Scientist: The starting design is a nanobody against a bacterial MmcQ/YjbR family DNA-binding protein.

Target: MARAGRCRCRPGRVQAGCRVSARGSPPLDRALVNLSTARRLALSLPDVTEEDHHGRPSFRVRGRIFATVPDQEHLNIFIEPMDVDGVVRLDPDVFAPVMWGQEVKGVRVHLPRASSVMVRDLLTAAWRRKAPKRGR

Starting design: DVQLQASGGGSVQAGGSLRLSCVASQNDISDYTLGWYRQVPGSQRERVALILGSITLYAGSVEGRFTISRDNAKNSIYLQMNNLKPEDSAVYYCRAEFFGDYWGQGTQVTVSS

Computed backbone of the complex, before any changes:
């Protein structure tokens, strides 16, 4: 892991745990998630590519879509349909179902209100559904 | 391959509690999606609880009564079941999912009125 942003503290820097944390990026667990952060989290997963999907970004593992970007503030994440209701109940202000017709396909995440840890975990789950299974 | 050993089932009266355990061997399951499922004969296996990274999900029928947890040091997952009802009677299976999909052998829970 790169150590960029480590507290090398300018004048007044103390040991680890400096109060003057790296400016710019909020901590992952409380930060406003923007599209750049969501993109980075998705691309950190193995074998992921970002590809155009009807004029919008999509994230794919070996060609299979596991997430799409409908606009600047949202991410569609295609987790197991049976888990969507539970995720929405965690925070309906952040999560909503993605519907294709009457079928639930995943969860739409309102990134500015989401935890980056939750976005990472949901992306990982969706990616795992589409990643190749171990054969032998 | 992961091998899962489930235990902790038994008979209990309605209103009682049980704690199920599932111990993994062969592979560390720290990064796995972990769950508990249950099945009554003639029905589909139902997801009861899931640990999905930092997220924990429950079936509506058990929310507030059941708690899934993990202990990475013991390579184990647990299901604490409180305020048990006869409808909770089933064989309970643990599941660990990563690139493969691994199931425990099941443990019977029987709740009598």
């Amino acid at each position: 892991m790169a150590r960029a942003g480590r507290c090398r503290c300018r004048p007044g820097r103390v040991q680890a745990g400096c109060r003057v944390s790296a400016r710019g990026s909020p901590p992952l667990d409380r930060a406003l998630v923007n599209l750049s952060t969501a993109r980075r989290l998705a691309l950190s997963l193995p074998d992921v590519t970002e590809e155009d999907h009807h004029g919008r970004p999509s994230f794919r593992v070996r060609g299979r879509i596991f997430a799409t970007v409908p606009d600047q503030e949202h991410l569609n994440i295609f987790i197991e349909p049976m888990d969507v209701d539970g995720v929405v109940r965690l925070d309906p202000d952040v999560f909503a179902p993605v519907m294709w017709g009457q079928e639930v396909k995943g969860v739409r995440v309102h990134l500015p209100r989401a935890s980056s840890v939750m976005v990472r975990d949901l992306l990982t789950a969706a990616w795992r559904r589409k990643a190749p299974k171990r054969g032998r | 391959d992961v091998q899962l050993q489930a235990s902790g089932g038994g008979s209990v009266q309605a209103g009682g509690s049980l704690r199920l355990s599932c111990v993994a061997s062969q592979n560390d399951i720290s990064d796995y999606t972990l769950g508990w499922y249950r099945q009554v004969p003639g029905s589909q296996r139902e997801r009861v609880a899931l640990i999905l990274g930092s997220i924990t999900l429950y079936a509506g029928s058990v929310e507030g009564r059941f708690t899934i947890s993990r202990d990475n040091a013991k390579n184990s997952i647990y299901l604490q079941m409180n305020n048990l009802k006869p409808e909770d009677s089933a064989v309970y299976y643990c599941r660990a999912e990563f690139f493969g999909d691994y199931w425990g052998q099941g443990t019977q829970v029987t709740v009598s009125s």

How does it sit?

Colleague: Mostly against helices. The binder's CDR2 lays L52 on target D121 and A125, I55 on M118 and L122, and L57 on D83, G86, V87 and L90. Binder T33 and F98 meet target R128, F99 rests on W127, and framework R47 and E63 form salt bridges with target D83 and R89. Numbering is sequential along each chain, not by an antibody scheme. All structures and binding outcomes here are computed by a model, not measured.

Scientist: The first candidate is L50→K/L52→M/E97→D. Besides L52's packing, binder L50 grazes target D83, and E97 in CDR3 grazes R128 and K133.

Colleague: It is expected to be a stronger binder and becomes the working design. K50 forms salt bridges with target E80 and D83, and binder R95 now pairs with E80. M52 keeps the A125 contact, while D97 stays peripheral. Matching the acidic patch may help, though no replacement is isolated.

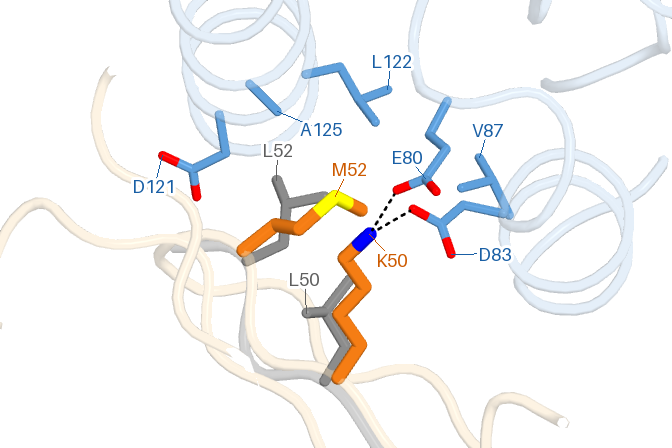
L52→M and L50→K near target E80, D83 and A125, with old side chains gray, new ones orange and target residues blue. Dashes in these pictures mark polar contacts in a single prediction; a bond that most other predictions lack is treated as absent in the text.

Scientist: Next is S54→R/I55→K. Binder S54 hydrogen-bonds to target D121, and I55 lies against M118, D121 and L122.

Colleague: That is predicted to be strongly deleterious, with no reliable placement of the binder. Despite the nearby acid, long cationic side chains probably suit neither serine's close fit nor the nonpolar patch.

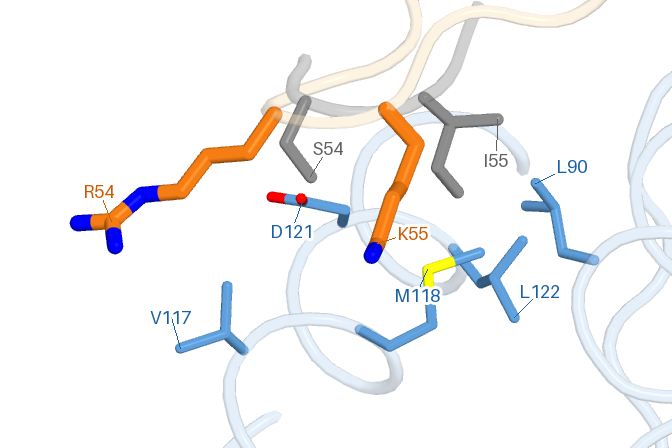
I55→K and S54→R near target M118, D121 and L122.

Scientist: And D97→E alone? Binder D97 only brushes target R128 and R129.

Colleague: The reversal is predicted to be neutral, so D97 stays. E97 sits near the like charge of target E80, apparently at little cost. This position probably didn't drive the earlier gain.

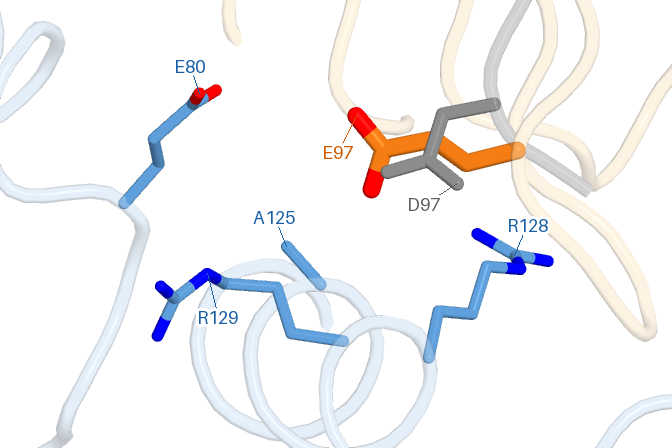
D97→E near target E80, R128 and R129.

Scientist: What about L57→R/F98→Q/F99→D? Binder L57 covers target D83, G86, V87 and L90, F98 now skims R128, and F99 lies along W127, A131, K133 and R134.

Colleague: It is expected to be a much weaker binder, and no dependable pose emerges. Making these hydrophobic residues polar or charged plausibly removes too much packing, but their shares can't be separated.

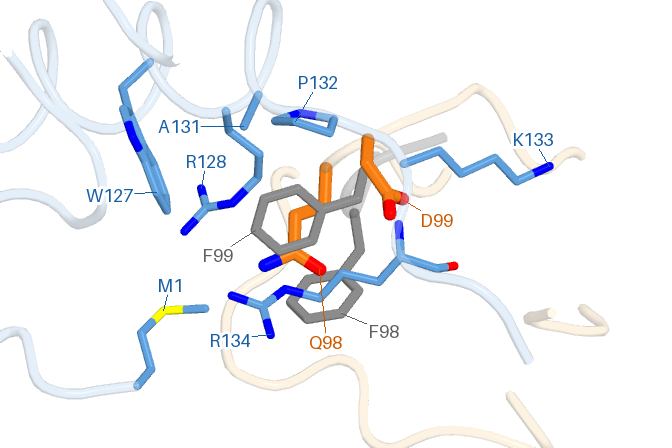
F99→D and F98→Q, laid onto the earlier design's pose, near target W127, R128 and R134.

Scientist: Then T56→Q, where the binder's threonine just reaches target L90?

Colleague: The prediction is neutral, and we keep threonine. Q56 touches L90 just as lightly, which suggests this side chain contributes little.

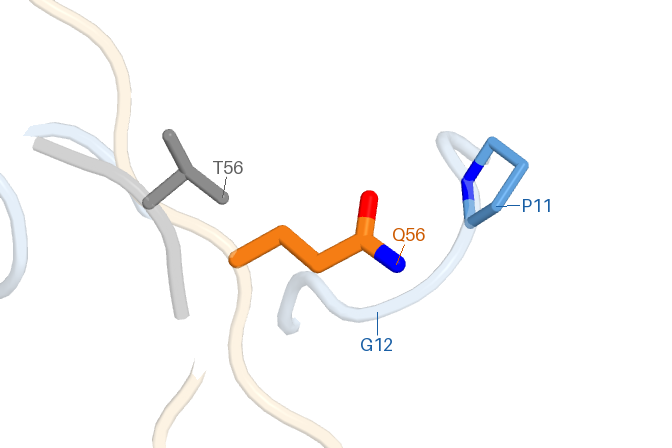
T56→Q with target P11 and G12.

Scientist: Take L57→F, changing the binder leucine that spans target D83 to L90.

Colleague: This is predicted to be highly deleterious. F57 retains G86 and V87 but loses D83 and L90. A rigid ring probably fits this helix face poorly, so being hydrophobic isn't enough.

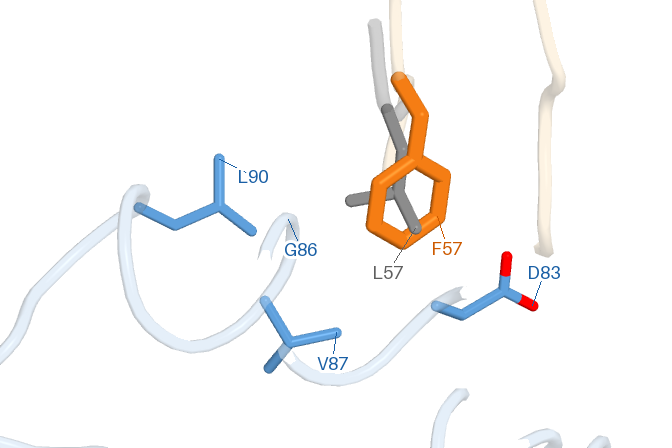
L57→F against target D83, G86, V87 and L90.

Scientist: How about D97→N, at that faint contact with target R128 and R129?

Colleague: It is predicted to be neutral and isn't adopted. Binder N97 still grazes R128, so the negative charge seems dispensable.

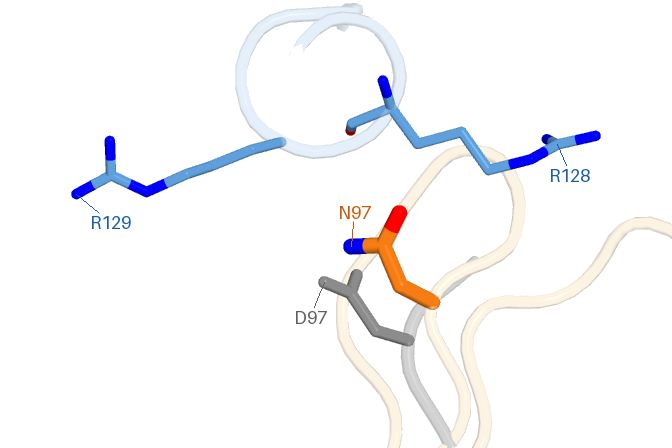
D97→N near target R128 and R129.

Scientist: Now K50→H/S54→Q/L57→H. Binder K50 pairs with target E80 and D83, S54 bonds to D121, and L57 sits over G86 and V87.

Colleague: Expect a far weaker binder, one the model can't place with confidence. Salt bridges, hydrogen bonding and packing are all at risk together. A polar ring at 57 is a plausible culprit, but isn't tested alone.

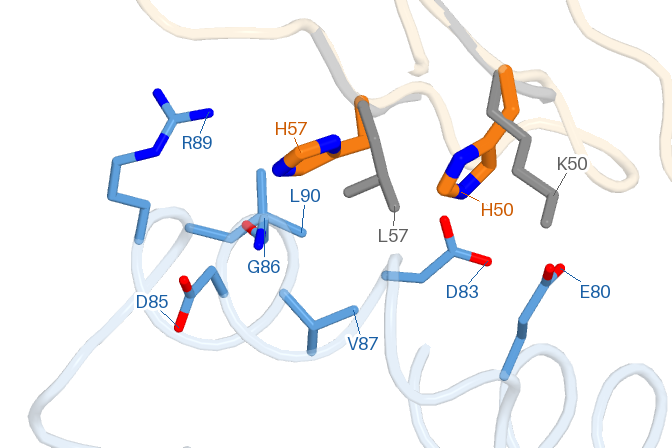
L57→H and K50→H, laid onto the earlier design's pose, near target E80, D83 and V87.

Scientist: What of K50→I/F99→I? That changes the binder's partner for target E80 and D83, and its ring beside W127 and A131 to R134.

Colleague: Together they are predicted to be neutral, so the working design stands. I50 and I99 only skim target D83 and K133, and the pose shifts. Binder R95 loses its salt bridge, and D31 and Y58 their backbone hydrogen bonds, while Y32 and F98 gain packing on target R128 and R129. That rearrangement may compensate.

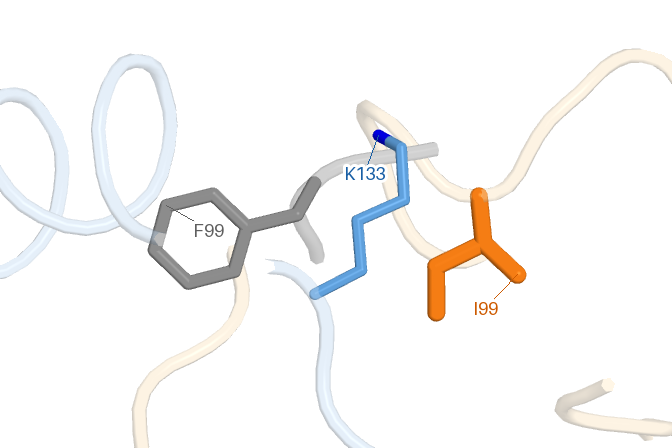
F99→I near target K133, with the old binder laid onto the new pose.

Scientist: Next comes I55→T/D97→G. Binder I55 rests on target M118, D121 and L122, and D97 lightly meets R128 and R129.

Colleague: This candidate is expected to be a weaker binder. T55 hydrogen-bonds to target D121 but leaves M118 and L122, binder S54 loses a hydrogen bond to D121, and G97 makes no lasting contact. Lost nonpolar packing is a likely cause, though glycine may also loosen CDR3.

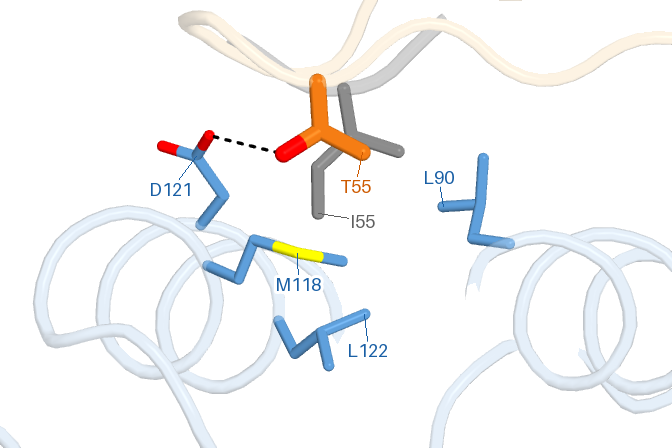
I55→T near target M118, D121 and L122.

Scientist: And Y58→M? Binder Y58 has a backbone hydrogen bond with target R89.

Colleague: That is predicted to be neutral, and tyrosine remains. M58 keeps the bond, presumably because it doesn't depend on the side chain.

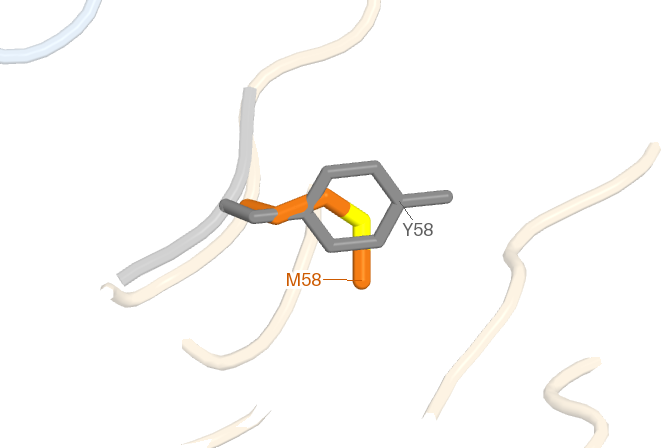
Y58→M, with no target residue close enough to be drawn.

Scientist: Consider M52→R/F98→D. Binder M52 leans on target A125, and F98 is at the edge of R128.

Colleague: The pair is predicted to be severely deleterious, leaving no trustworthy pose. Burying arginine against alanine could be costly, but the aspartate's part is unknown.

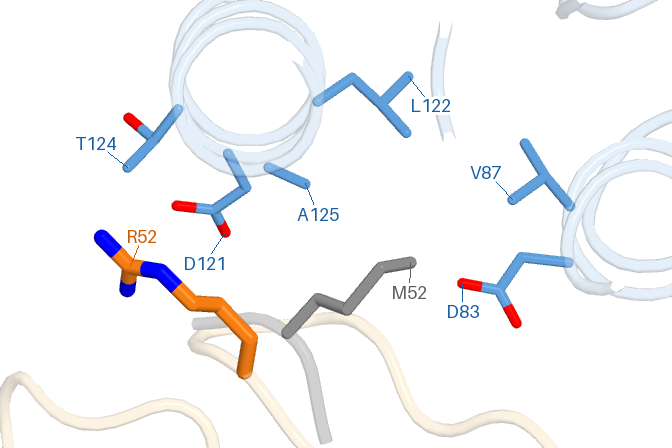
M52→R near target D121, L122 and A125.

Scientist: What about M52→F/F99→E, changing the binder's contacts with target A125 and with W127 and A131 to R134?

Colleague: It is expected to be a weaker binder. F52 spreads over target D121, L122 and A125, while E99 trades the ring's packing for a salt bridge with R134. An exposed ion pair may be poor compensation, though F52 could also be responsible.

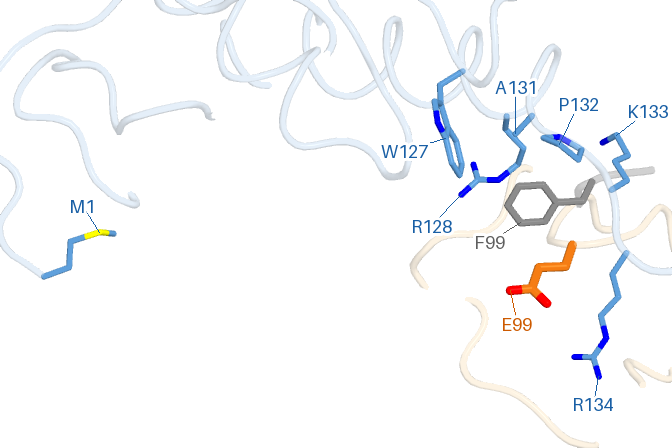
F99→E near target W127, K133 and R134.

Scientist: Then I55→M/L57→Q? Binder I55 covers target M118, D121 and L122, and L57 covers D83, G86, V87 and L90.

Colleague: These are predicted to be very deleterious. M55 moves onto L90 and L122, and Q57 holds only G86. Binder Y32 and F99 gain packing on target R128, but that seemingly can't offset the poorer CDR2 fit.

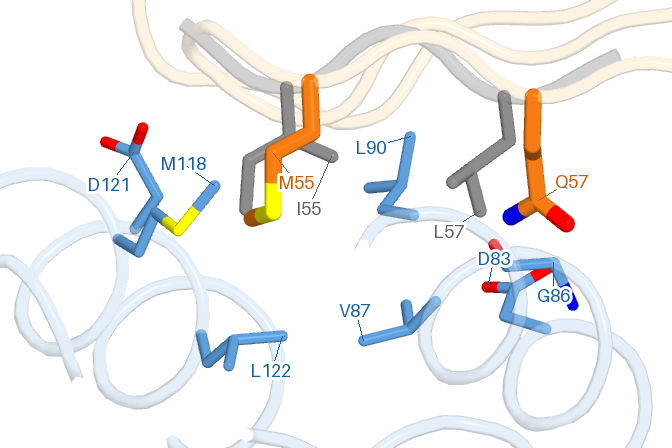
I55→M and L57→Q near target G86, L90, M118 and L122.

Scientist: Now G53→V/R95→Y. Binder G53 hardly reaches target D121, and R95 forms a salt bridge with E80.

Colleague: The combination is predicted to be deleterious. V53 and I55 gain backbone hydrogen bonds with target D121, and M52 packs against it, but Y95 has no stable partner. The missing salt bridge or strain from replacing glycine might outweigh those gains.

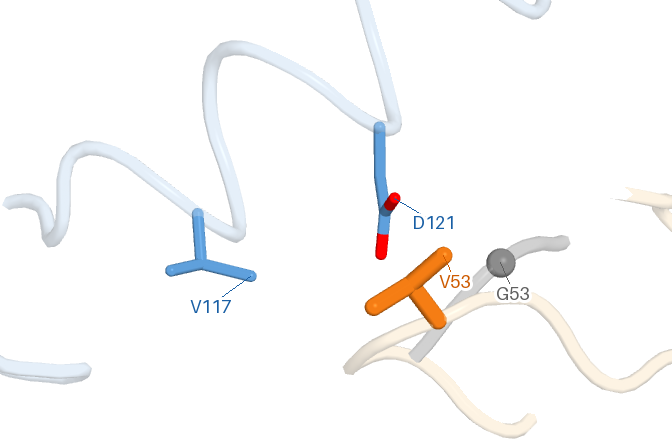
G53→V near target V117 and D121.

Scientist: And D31→Q in CDR1? Binder D31 has a backbone hydrogen bond with target R128.

Colleague: It is predicted to be neutral, so we retain aspartate. Q31 preserves the bond, and the charge appears to matter little.

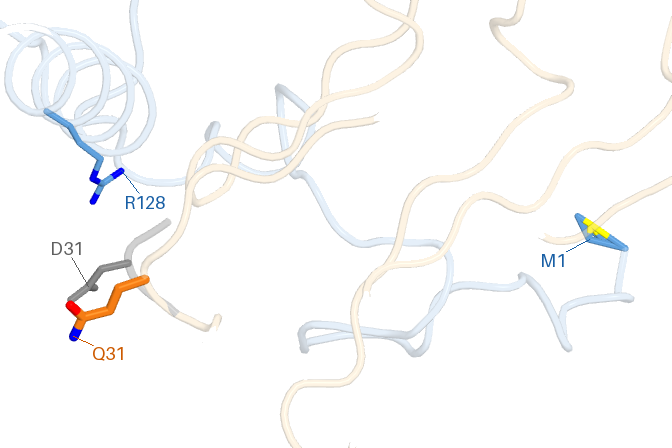
D31→Q near target M1 and R128.

Scientist: What about L57→I, again at the binder's contact with target D83, G86, V87 and L90?

Colleague: This one is expected to be a stronger binder and becomes the working design. I57 touches the same residues, and binder R47 gains a salt bridge with target D85. Moving the branch point may let the nanobody settle more snugly, though the contacts at 57 don't show why.

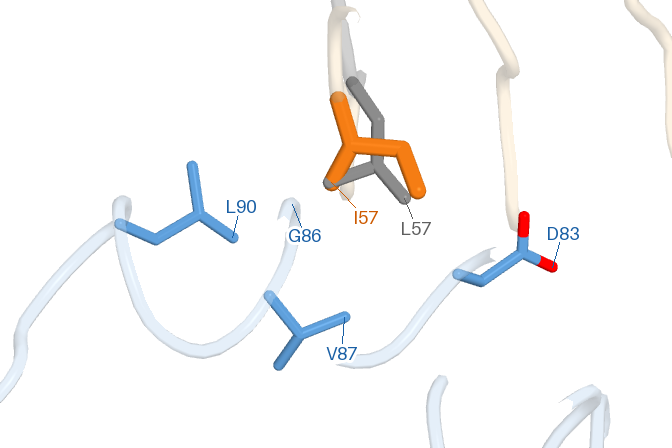
L57→I against target D83, G86, V87 and L90.

Scientist: Next is T33→I/F98→N. In the working design, binder T33 and F98 both graze target R128, and F98 also grazes R134.

Colleague: That is predicted to be beneficial, and both replacements are carried forward. I33 packs against target A125 and R128, and N98 hydrogen-bonds to R128. Binder D97 adds a backbone hydrogen bond to R128, though it nears E80's like charge, and F99 also packs on R128. Enclosing both the arginine's hydrocarbon stem and its polar groups probably helps, but neither replacement can be credited alone.

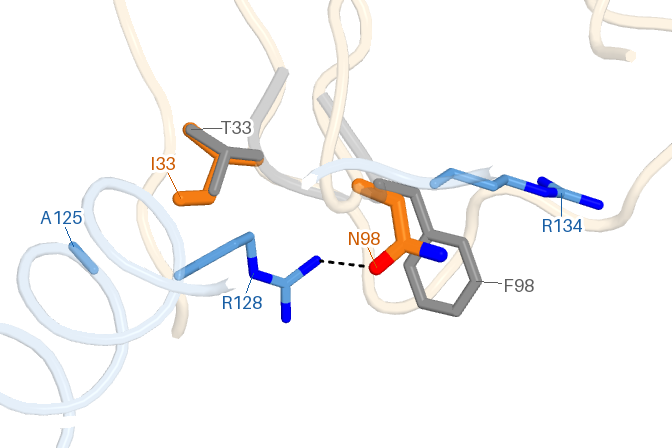
T33→I and F98→N near target A125, R128 and R134.

Scientist: Which design is best overall?

Colleague: That last one, carrying T33→I/L50→K/L52→M/L57→I/E97→D/F98→N. It has a confidently modelled interface and is expected to be a much stronger binder than the start.

Final design: DVQLQASGGGSVQAGGSLRLSCVASQNDISDYILGWYRQVPGSQRERVAKIMGSITIYAGSVEGRFTISRDNAKNSIYLQMNNLKPEDSAVYYCRADNFGDYWGQGTQVTVSS

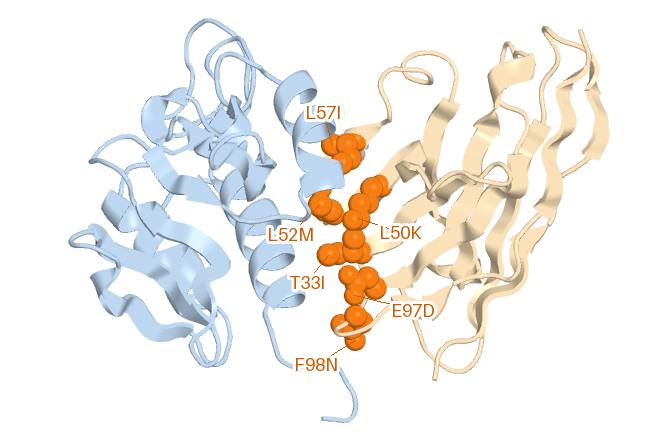
The whole final complex, with the target pale blue, the binder pale orange and side chains that differ from the start as orange spheres.

Scientist: So what does this target want from a binder?

Colleague: The predictions favor branched aliphatic side chains at binder 55 and 57, covering target M118 and L122 and the G86, V87 and L90 surface. The clearest evidence is at 57, where isoleucine beats leucine and phenylalanine fares much worse. Alongside them, the best design has a small hydrogen-bonding S54 for target D121 and a nonpolar M52 for A125.

They also favor binder R47, K50 and R95 facing the target's acidic E80, D83 and D85, with binder E63 opposite R89. Around target R128, they favor combining packing from I33 and F99 with hydrogen bonding from N98. K50 and F99 aren't indispensable, since a shifted pose tolerates isoleucine at both, and binder 31, 56, 58 and 97 each accept a substitute.

The predictions argue against a bulky ring at 57 and against polar or charged residues at 52, 55 and 57, although the latter evidence comes from combined replacements. They also caution against giving up close packing just to gain a hydrogen bond or salt bridge.